The target was hydrogenase assembly protein HupF from Candidatus Aenigmatarchaeota archaeon.

Target sequence (residues cited without a prefix): MCLSKPQKVLEVKGKRVLIEFEGAKKLVRSPFPVKKNDYVLCQNNVVVQKISKKTAMEMIREWKEMNQWIQKQK

Starting antibody Fv (heavy chain H: and light chain L:, each numbered sequentially): VH: QVQLVESGGGLVKPGGSLRLSCAASGFTFSNVFMNWVRQAPGKGLEWVGRIRTKALNYTTDHAAPVKGRFAISRDDSENTLYLQMNSLKTEDTAVYYCTTEGSGSDDTSQAGFGVWGQGTMVTVSS VL: DIQMTQSPSSLSASVGDRVTITCRAGQSNVNYVNWYQQKPGKAPKLLIYAAIFLASGVPSRFSGSGSGTDFTLTISSLQREDFATYYCQQGSTTPSFGGGTKVEIK

In silico complex, binder last:
Amino acid sequence: MCLSKPQKVLEVKGKRVLIEFEGAKKLVRSPFPVKKNDYVLCQNNVVVQKISKKTAMEMIREWKEMNQWIQKQK
Amino acid sequence: QVQLVESGGGLVKPGGSLRLSCAASGFTFSNVFMNWVRQAPGKGLEWVGRIRTKALNYTTDHAAPVKGRFAISRDDSENTLYLQMNSLKTEDTAVYYCTTEGSGSDDTSQAGFGVWGQGTMVTVSS
Amino acid sequence: DIQMTQSPSSLSASVGDRVTITCRAGQSNVNYVNWYQQKPGKAPKLLIYAAIFLASGVPSRFSGSGSGTDFTLTISSLQREDFATYYCQQGSTTPSFGGGTKVEIK
């Protein structure tokens, strides 16, 4: 099972959007408006969903807990 | 004023060790990733390694030619970045720069390698 | 490591010329490319980050474009202070630089 990682919007220029997770940065496209400091989910270099900061933080926490559980199973 | 100052370069024999320092001032050092980039005389730029912030457990990455020989560390209380270089080879001869990288946790940081020091020269020669 | 192939390796130009430098990534999906200027005896200076964003304090005659594998730095009207070497850089977990483009006075 694979969890989506929420991405933070750092910069926007037209439909081009710079996103970031844990320092890993990527320039993607967004078919709808987003702004700096929004959190988004992406698929195939396209923003597919805008999410709240609260939701993004919960998803990050769940991802870290799943990672730790996987490491313990080894 | 925003500033990075490298020090600790010099002449060293192959197989030797050297420790470089990079002193930071004028910005919140603990909020940014730090990188080492080197440039051999008359050559292009070559990335050496990265160290992340405390929030990411100070994890590091290294370029393949230096992996296992170089170690990157930082002291956020002293605003200082370090590069420990062991088992030095003649091909490590270069000017070594420290530079910043925005981590995404600081609204004032730009992406890319935004702030650079002046460099310190390391010469590895018999 | 992602290889960055930069072209041309050198060029000669006059003040006022439009200059175009290209950088090709060896893998697709390299969407985080930065551009730097370096003058002799000086540290590099960030010009463009993430292919298209102008760094703070950089003149508007500099612009970046491209995506995927092909990226371009353009200087719309070359000035005397623009004679330098330019580097592209991909910003993955293991960053790498292009070989550089030396821009010389004609």

All structures and outcomes described here came from computational prediction, and none was measured.

For predicted binding to the target, H:E101D with L:Y49F was beneficial relative to the starting design. Framework residue L:49 lost its hydroxyl and its hydrogen bond to E11, but the ring still lay against E11 and L18. The shorter acid in CDR-H3 grazed G23 as well as K25. Elsewhere, L:N31 gained contact with K26 and a hydrogen bond to the L27 backbone, and H:F33 reached E22, while H:G102 lost its backbone bond to K25 and L:I52 left L27. Neither substitution could be credited alone, and both were carried into the reference, the best design so far.

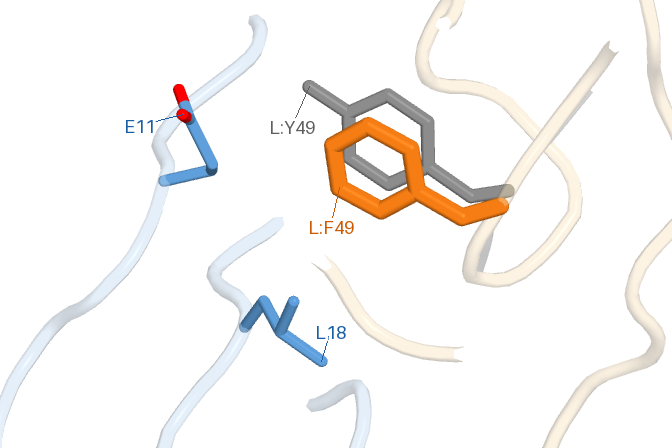
L:Y49F is shown beside E11 and L18, with the old side chain in gray, the new one in orange and target residues in blue. These views use one predicted model apiece and draw its polar contacts as dashes; the description keeps to bonds found in a majority of the models.

After L:A50Y, the binder was predicted to show a large loss in affinity relative to the reference. The CDR-L2 alanine had rested against L18, whereas the tyrosine variant could not be placed reliably on the target. The site probably lacked room for a ring, and alanine was retained.

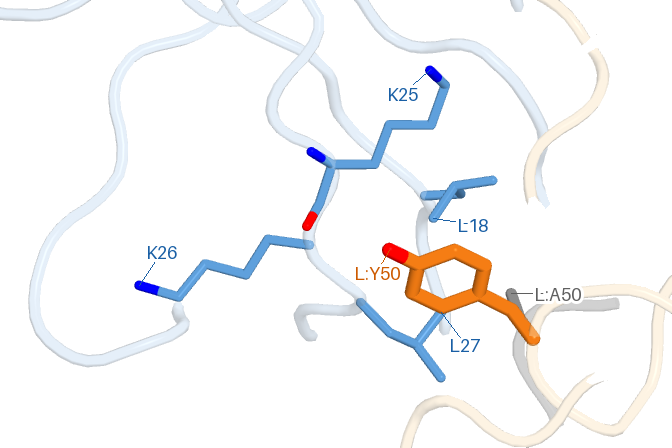
L:A50Y is shown with target residues L18, K25, K26 and L27.

Judged against the reference, the modelled hold of the H:L56I/L:F53L variant was far looser. H:L56 had contacted E22, and L:F53 had covered a strand surface formed by E11, V12, K13, L18 and L27. No dependable binding geometry emerged for the variant. Losing the broad aromatic face was a plausible cause, although the branching change in CDR-H2 could also have contributed. Neither substitution was kept.

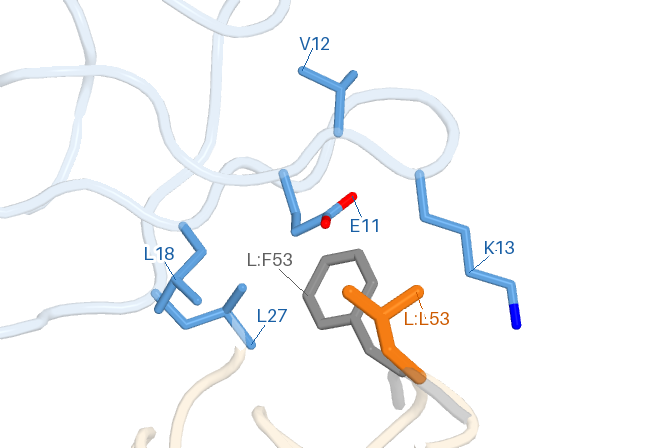
L:F53L is shown with target residues E11, V12, K13, L18 and L27, with the variant superposed on the earlier design's pose.

For binding to the target, L:A51T was predicted to be beneficial. Both alanine and threonine made only marginal contact with L27, and the one change elsewhere was that H:F33 lost its packing against E22. The contacts did not explain the gain. This variant became the reference.

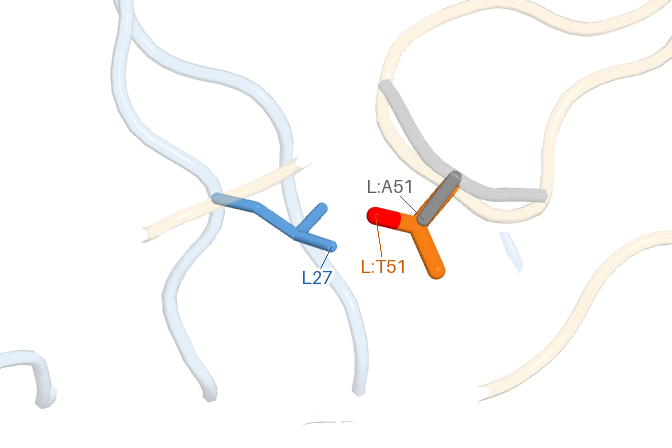
L:A51T is shown beside target residue L27.

After H:T108N and L:G91E, the binder showed a computed gain in affinity over the reference. The CDR-H3 asparagine brushed L10, where threonine had made no consistent contact, and neither residue at L:91 in CDR-L3 engaged the target steadily. Any benefit was presumably indirect, perhaps through loop conformation or overall charge. Both substitutions were carried forward.

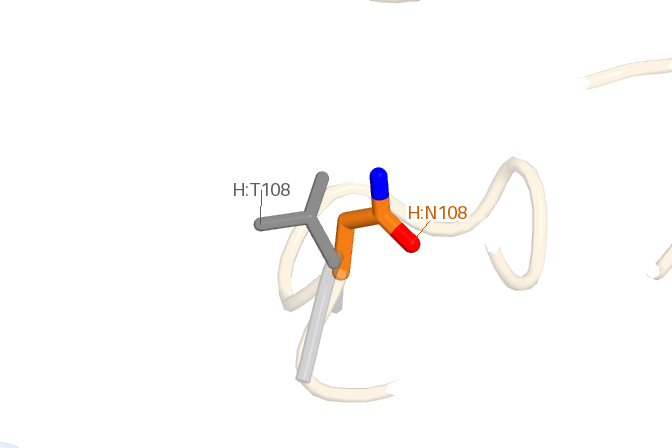
H:T108N is shown with no target residue near enough to be drawn.

Compared with the reference, the H:D107N/L:F53D variant had a much weaker predicted grip. Neutralizing H:D107 removed its salt bridge to K36. Aspartate at L:53 paired with K13 and R16, but gave up the ring's packing and sat near the like-charged E11. The binder shifted, bringing H:R52 onto E22 and H:D101 near the acidic E20, while H:S109 lost L10, E11 and K36. The new salt bridges apparently could not offset these changes, and the reference stood.

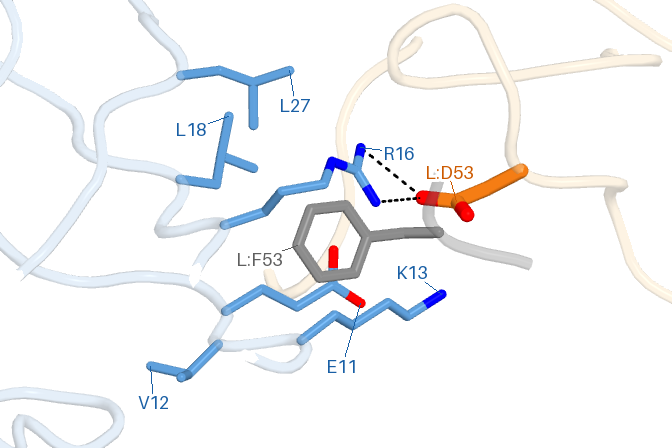
L:F53D is shown among target residues E11, V12, K13, R16, L18 and L27.

For modelled binding, H:S109N with L:I52V was neutral. Valine preserved the isoleucine's backbone hydrogen bond to K13 and its packing against K13 and R16. Asparagine lay against L10 and K36 but lacked the serine's hydrogen bonds to E11 and K36, and the salt bridge from H:D107 to K36 also disappeared. These polar links therefore seemed dispensable in this setting. The pair was not adopted.

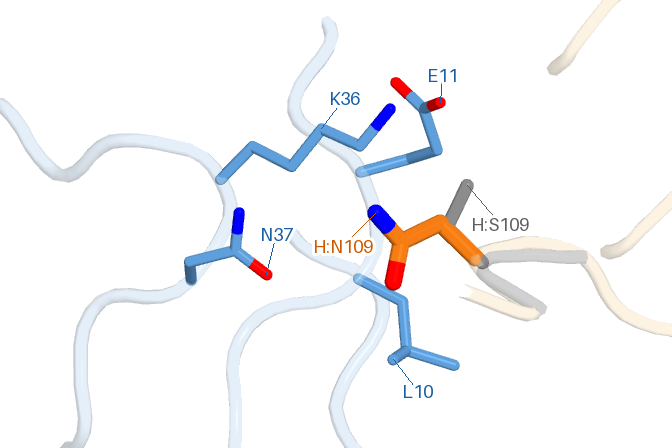
H:S109N is shown with target residues L10, E11, K36 and N37.

After L:F49W, the binder was expected to lose affinity relative to the reference. Tryptophan still contacted E11 and L18, but L:F53 came away from L18 and L27, and H:S109 lost its hydrogen bond to E11. The larger ring may have crowded its neighbor off the hydrophobic patch. Phenylalanine was retained.

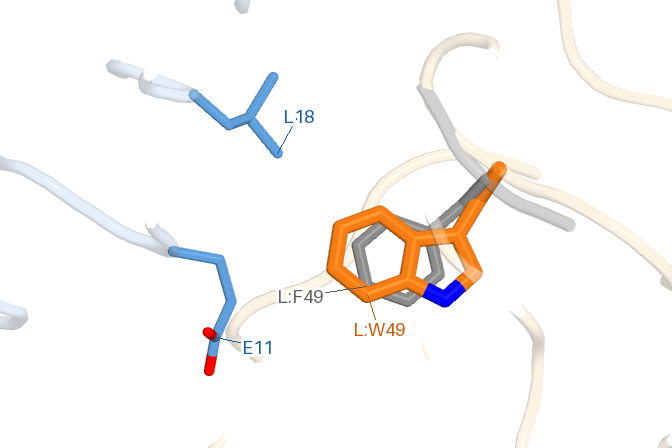
L:F49W is shown beside target residues E11 and L18.

Judged against the reference, the H:F33I/L:F53Y variant's computed hold was far looser. In CDR-H1, H:F33 had lain against E22 and G23, whereas isoleucine only skimmed G23. Tyrosine at L:53 preserved the ring's contacts and added a hydrogen bond to the R16 backbone, while H:S109 lost L10 and E11. The cost could have come from poorer packing at H:33, from accommodating the hydroxyl, or from both. The variant was discarded.

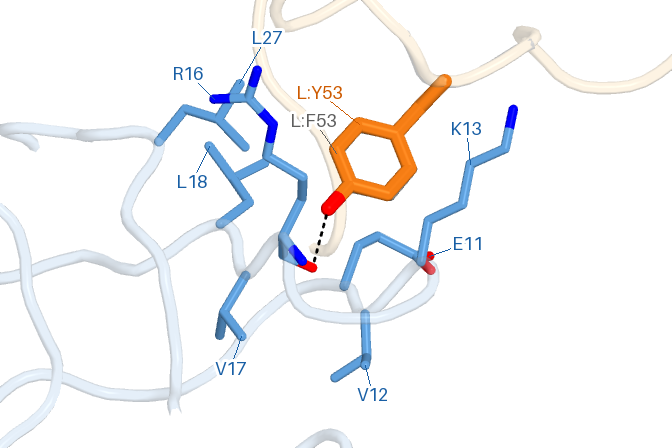
L:F53Y is shown with target residues E11, V12, K13, R16, V17, L18 and L27.

For binding to the target, H:Q110E with L:F49Y was neutral in the prediction. H:110 bonded to K25 through its backbone, an interaction that glutamate maintained. The restored tyrosine regained its hydrogen bond to E11 and stayed against E11 and L18. That bond brought no evident net benefit in this pairing, possibly because it merely replaced bonds to water. The reference was unchanged.

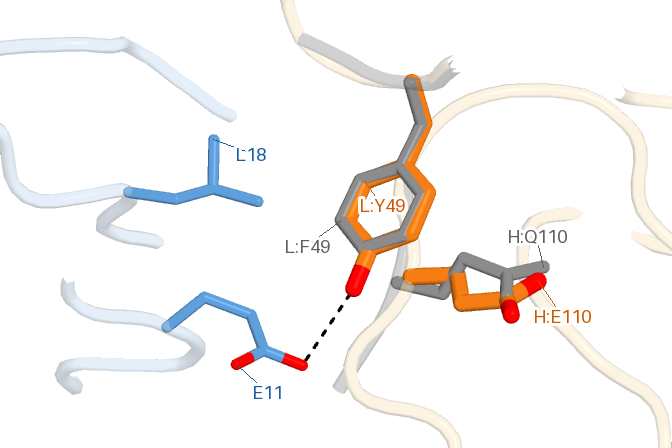
L:F49Y and H:Q110E are shown with target residues E11 and L18.

After H:L56R and L:T51F, predicted affinity fell far below that of the reference. Arginine exchanged the leucine's packing against E22 for salt bridges to E20 and E22 and contact with I60, and H:R52 also engaged E22. Phenylalanine pressed against L27, which threonine had only grazed. However, H:D107 lost K36, and H:S109 lost L10 and K36. The added contacts may have come at the expense of the overall fit, and neither substitution was kept.

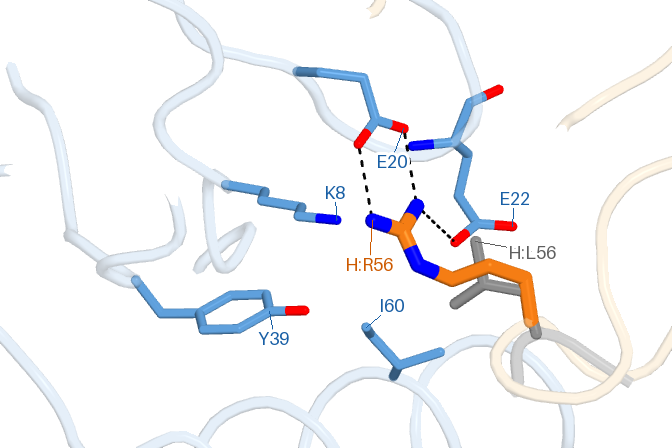
H:L56R is shown with target residues K8, E20, E22, Y39 and I60, with the old binder superposed on the new pose.

Set against the reference, the H:D107N/L:Y32E variant held the target much more loosely in the model. The CDR-L1 tyrosine had lain along K25, K26 and L27, which glutamate scarcely reached despite its complementary charge to the lysines. The salt bridge to K36 and the H:S109 contacts were lost, although L:I52 regained L27. The lysines may have served better as a packing surface than as charge partners, but the two substitutions were not separated. The reference stood.

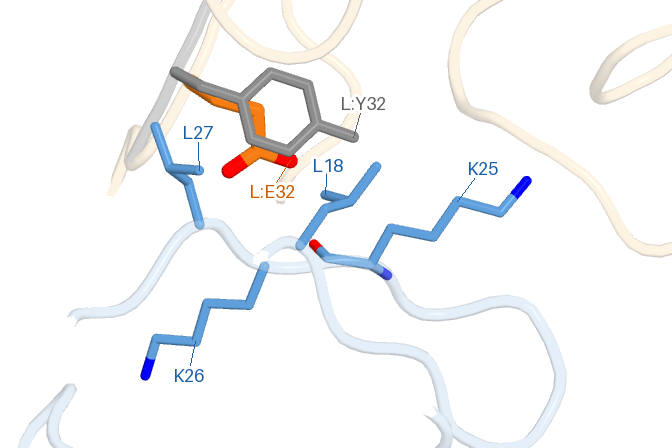
L:Y32E is shown with target residues L18, K25, K26 and L27.

For predicted binding, L:Y32F was neutral. Phenylalanine kept the contacts with K25, K26 and L27 and added L18, while L:I52 reached L27. This single substitution suggested that the hydroxyl was unnecessary as long as the ring remained. Tyrosine stayed in the reference.

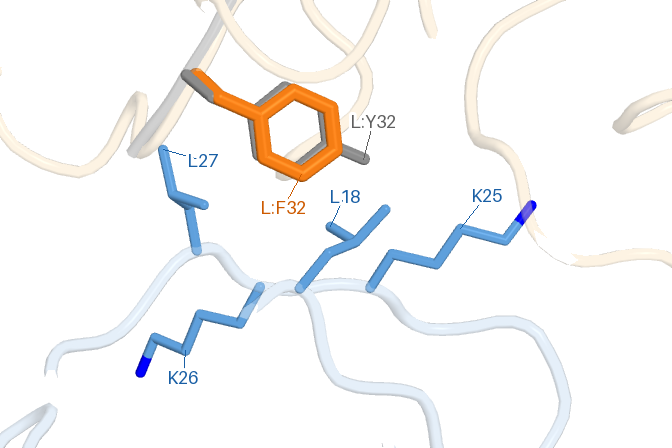
L:Y32F is shown beside target residues L18, K25, K26 and L27.

After H:F33L and L:F53Y, the binder showed a large computed loss in affinity relative to the reference. Leucine made no lasting contact in place of the ring's packing against E22 and G23. Tyrosine kept the L:53 packing and bonded to the backbones of E11 and R16, while H:S109 again lost L10 and E11. Because both L:F53Y variants also removed the H:33 ring, the responsible position remained unresolved. The pair was rejected.

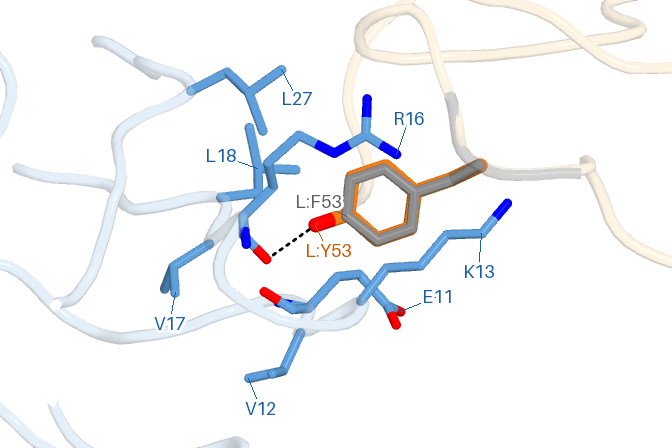
L:F53Y is shown among target residues E11, V12, K13, R16, V17, L18 and L27.

Judged against the reference, the H:F33Y/H:S109T variant's predicted hold was neither firmer nor looser. Tyrosine stayed against G23 and hydrogen-bonded to the E22 backbone. Threonine lost the serine's contacts with L10, E11 and K36, and the links from H:D107 to K36 and from H:Q110 to K25 also disappeared. Either these CDR-H3 contacts contributed little or the tyrosine compensated for them. The reference was kept.

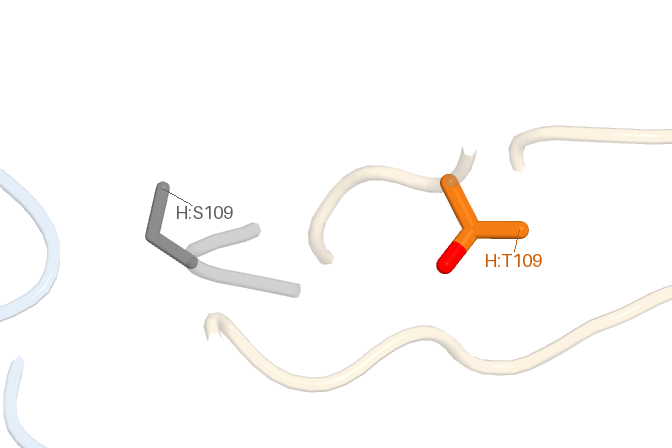
H:S109T is shown with the old binder superposed on the new pose and no target residue close enough to be drawn.

For binding to the target, L:A50H with L:F53L was predicted to be strongly detrimental. Both original residues had contacted L18, with L:F53 also spanning E11, V12, K13 and L27. The variant had no trustworthy placement, so new contacts could not be assigned. Added bulk at L:50 and loss of the L:53 ring were both plausible causes, and neither substitution was retained.

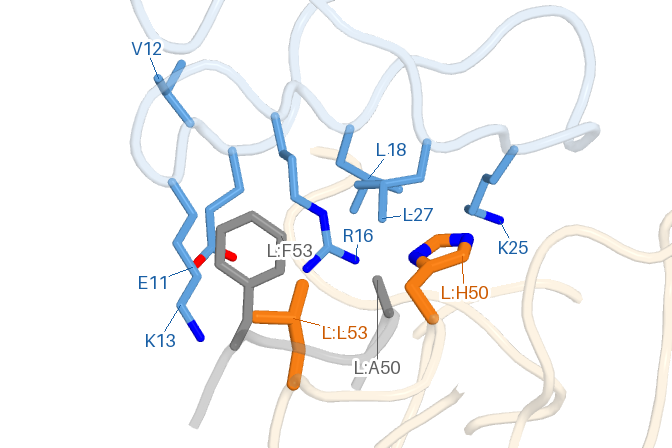
L:F53L and L:A50H are shown with target residues E11, V12, K13, R16, L18, K25 and L27.

The best design overall carried H:E101D, H:T108N, L:Y49F, L:A51T and L:G91E. It was predicted to bind far better than the starting Fv, and its interface was modelled with confidence.

Final sequence: VH: QVQLVESGGGLVKPGGSLRLSCAASGFTFSNVFMNWVRQAPGKGLEWVGRIRTKALNYTTDHAAPVKGRFAISRDDSENTLYLQMNSLKTEDTAVYYCTTDGSGSDDNSQAGFGVWGQGTMVTVSS VL: DIQMTQSPSSLSASVGDRVTITCRAGQSNVNYVNWYQQKPGKAPKLLIFATIFLASGVPSRFSGSGSGTDFTLTISSLQREDFATYYCQQESTTPSFGGGTKVEIK

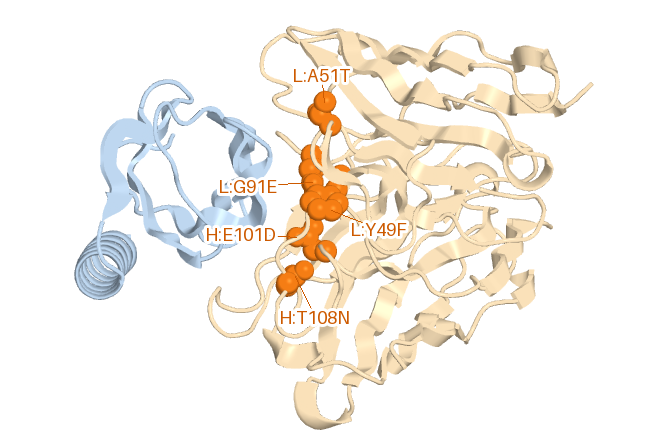
The whole final complex is shown with the target in pale blue, the binder in pale orange and the side chains that differ from the start as orange spheres.

Taken together, the predictions favored close light-chain packing over the target strands around L18 and L27. This meant phenylalanine at L:53, a small alanine at L:50, and phenylalanine or tyrosine at L:32 and L:49. Alongside these, L:N31 bonded to the L27 backbone, and isoleucine or valine at L:52 met K13 and R16. On the heavy chain, the favored designs placed an aromatic H:33 and leucine at H:56 against the loop containing E22 and G23. In the final CDR-H3, H:D101 and H:D107 paired with K25 and K36, H:S109 bonded to E11 and K36, and the H:Q110 backbone bonded to K25, although several of these links could be lost without a net penalty. Threonine at L:51 and the H:N108/L:E91 pair were favored despite little direct contact.

The predictions disfavored extra bulk at L:49 and L:50. They also disfavored every variant that replaced L:F53, removed the ring at L:32 or H:33, neutralized H:D107, or combined arginine at H:56 with phenylalanine at L:51, although these changes were tested only in pairs. Additional salt bridges and hydrogen bonds did not rescue variants that gave up the existing aromatic packing.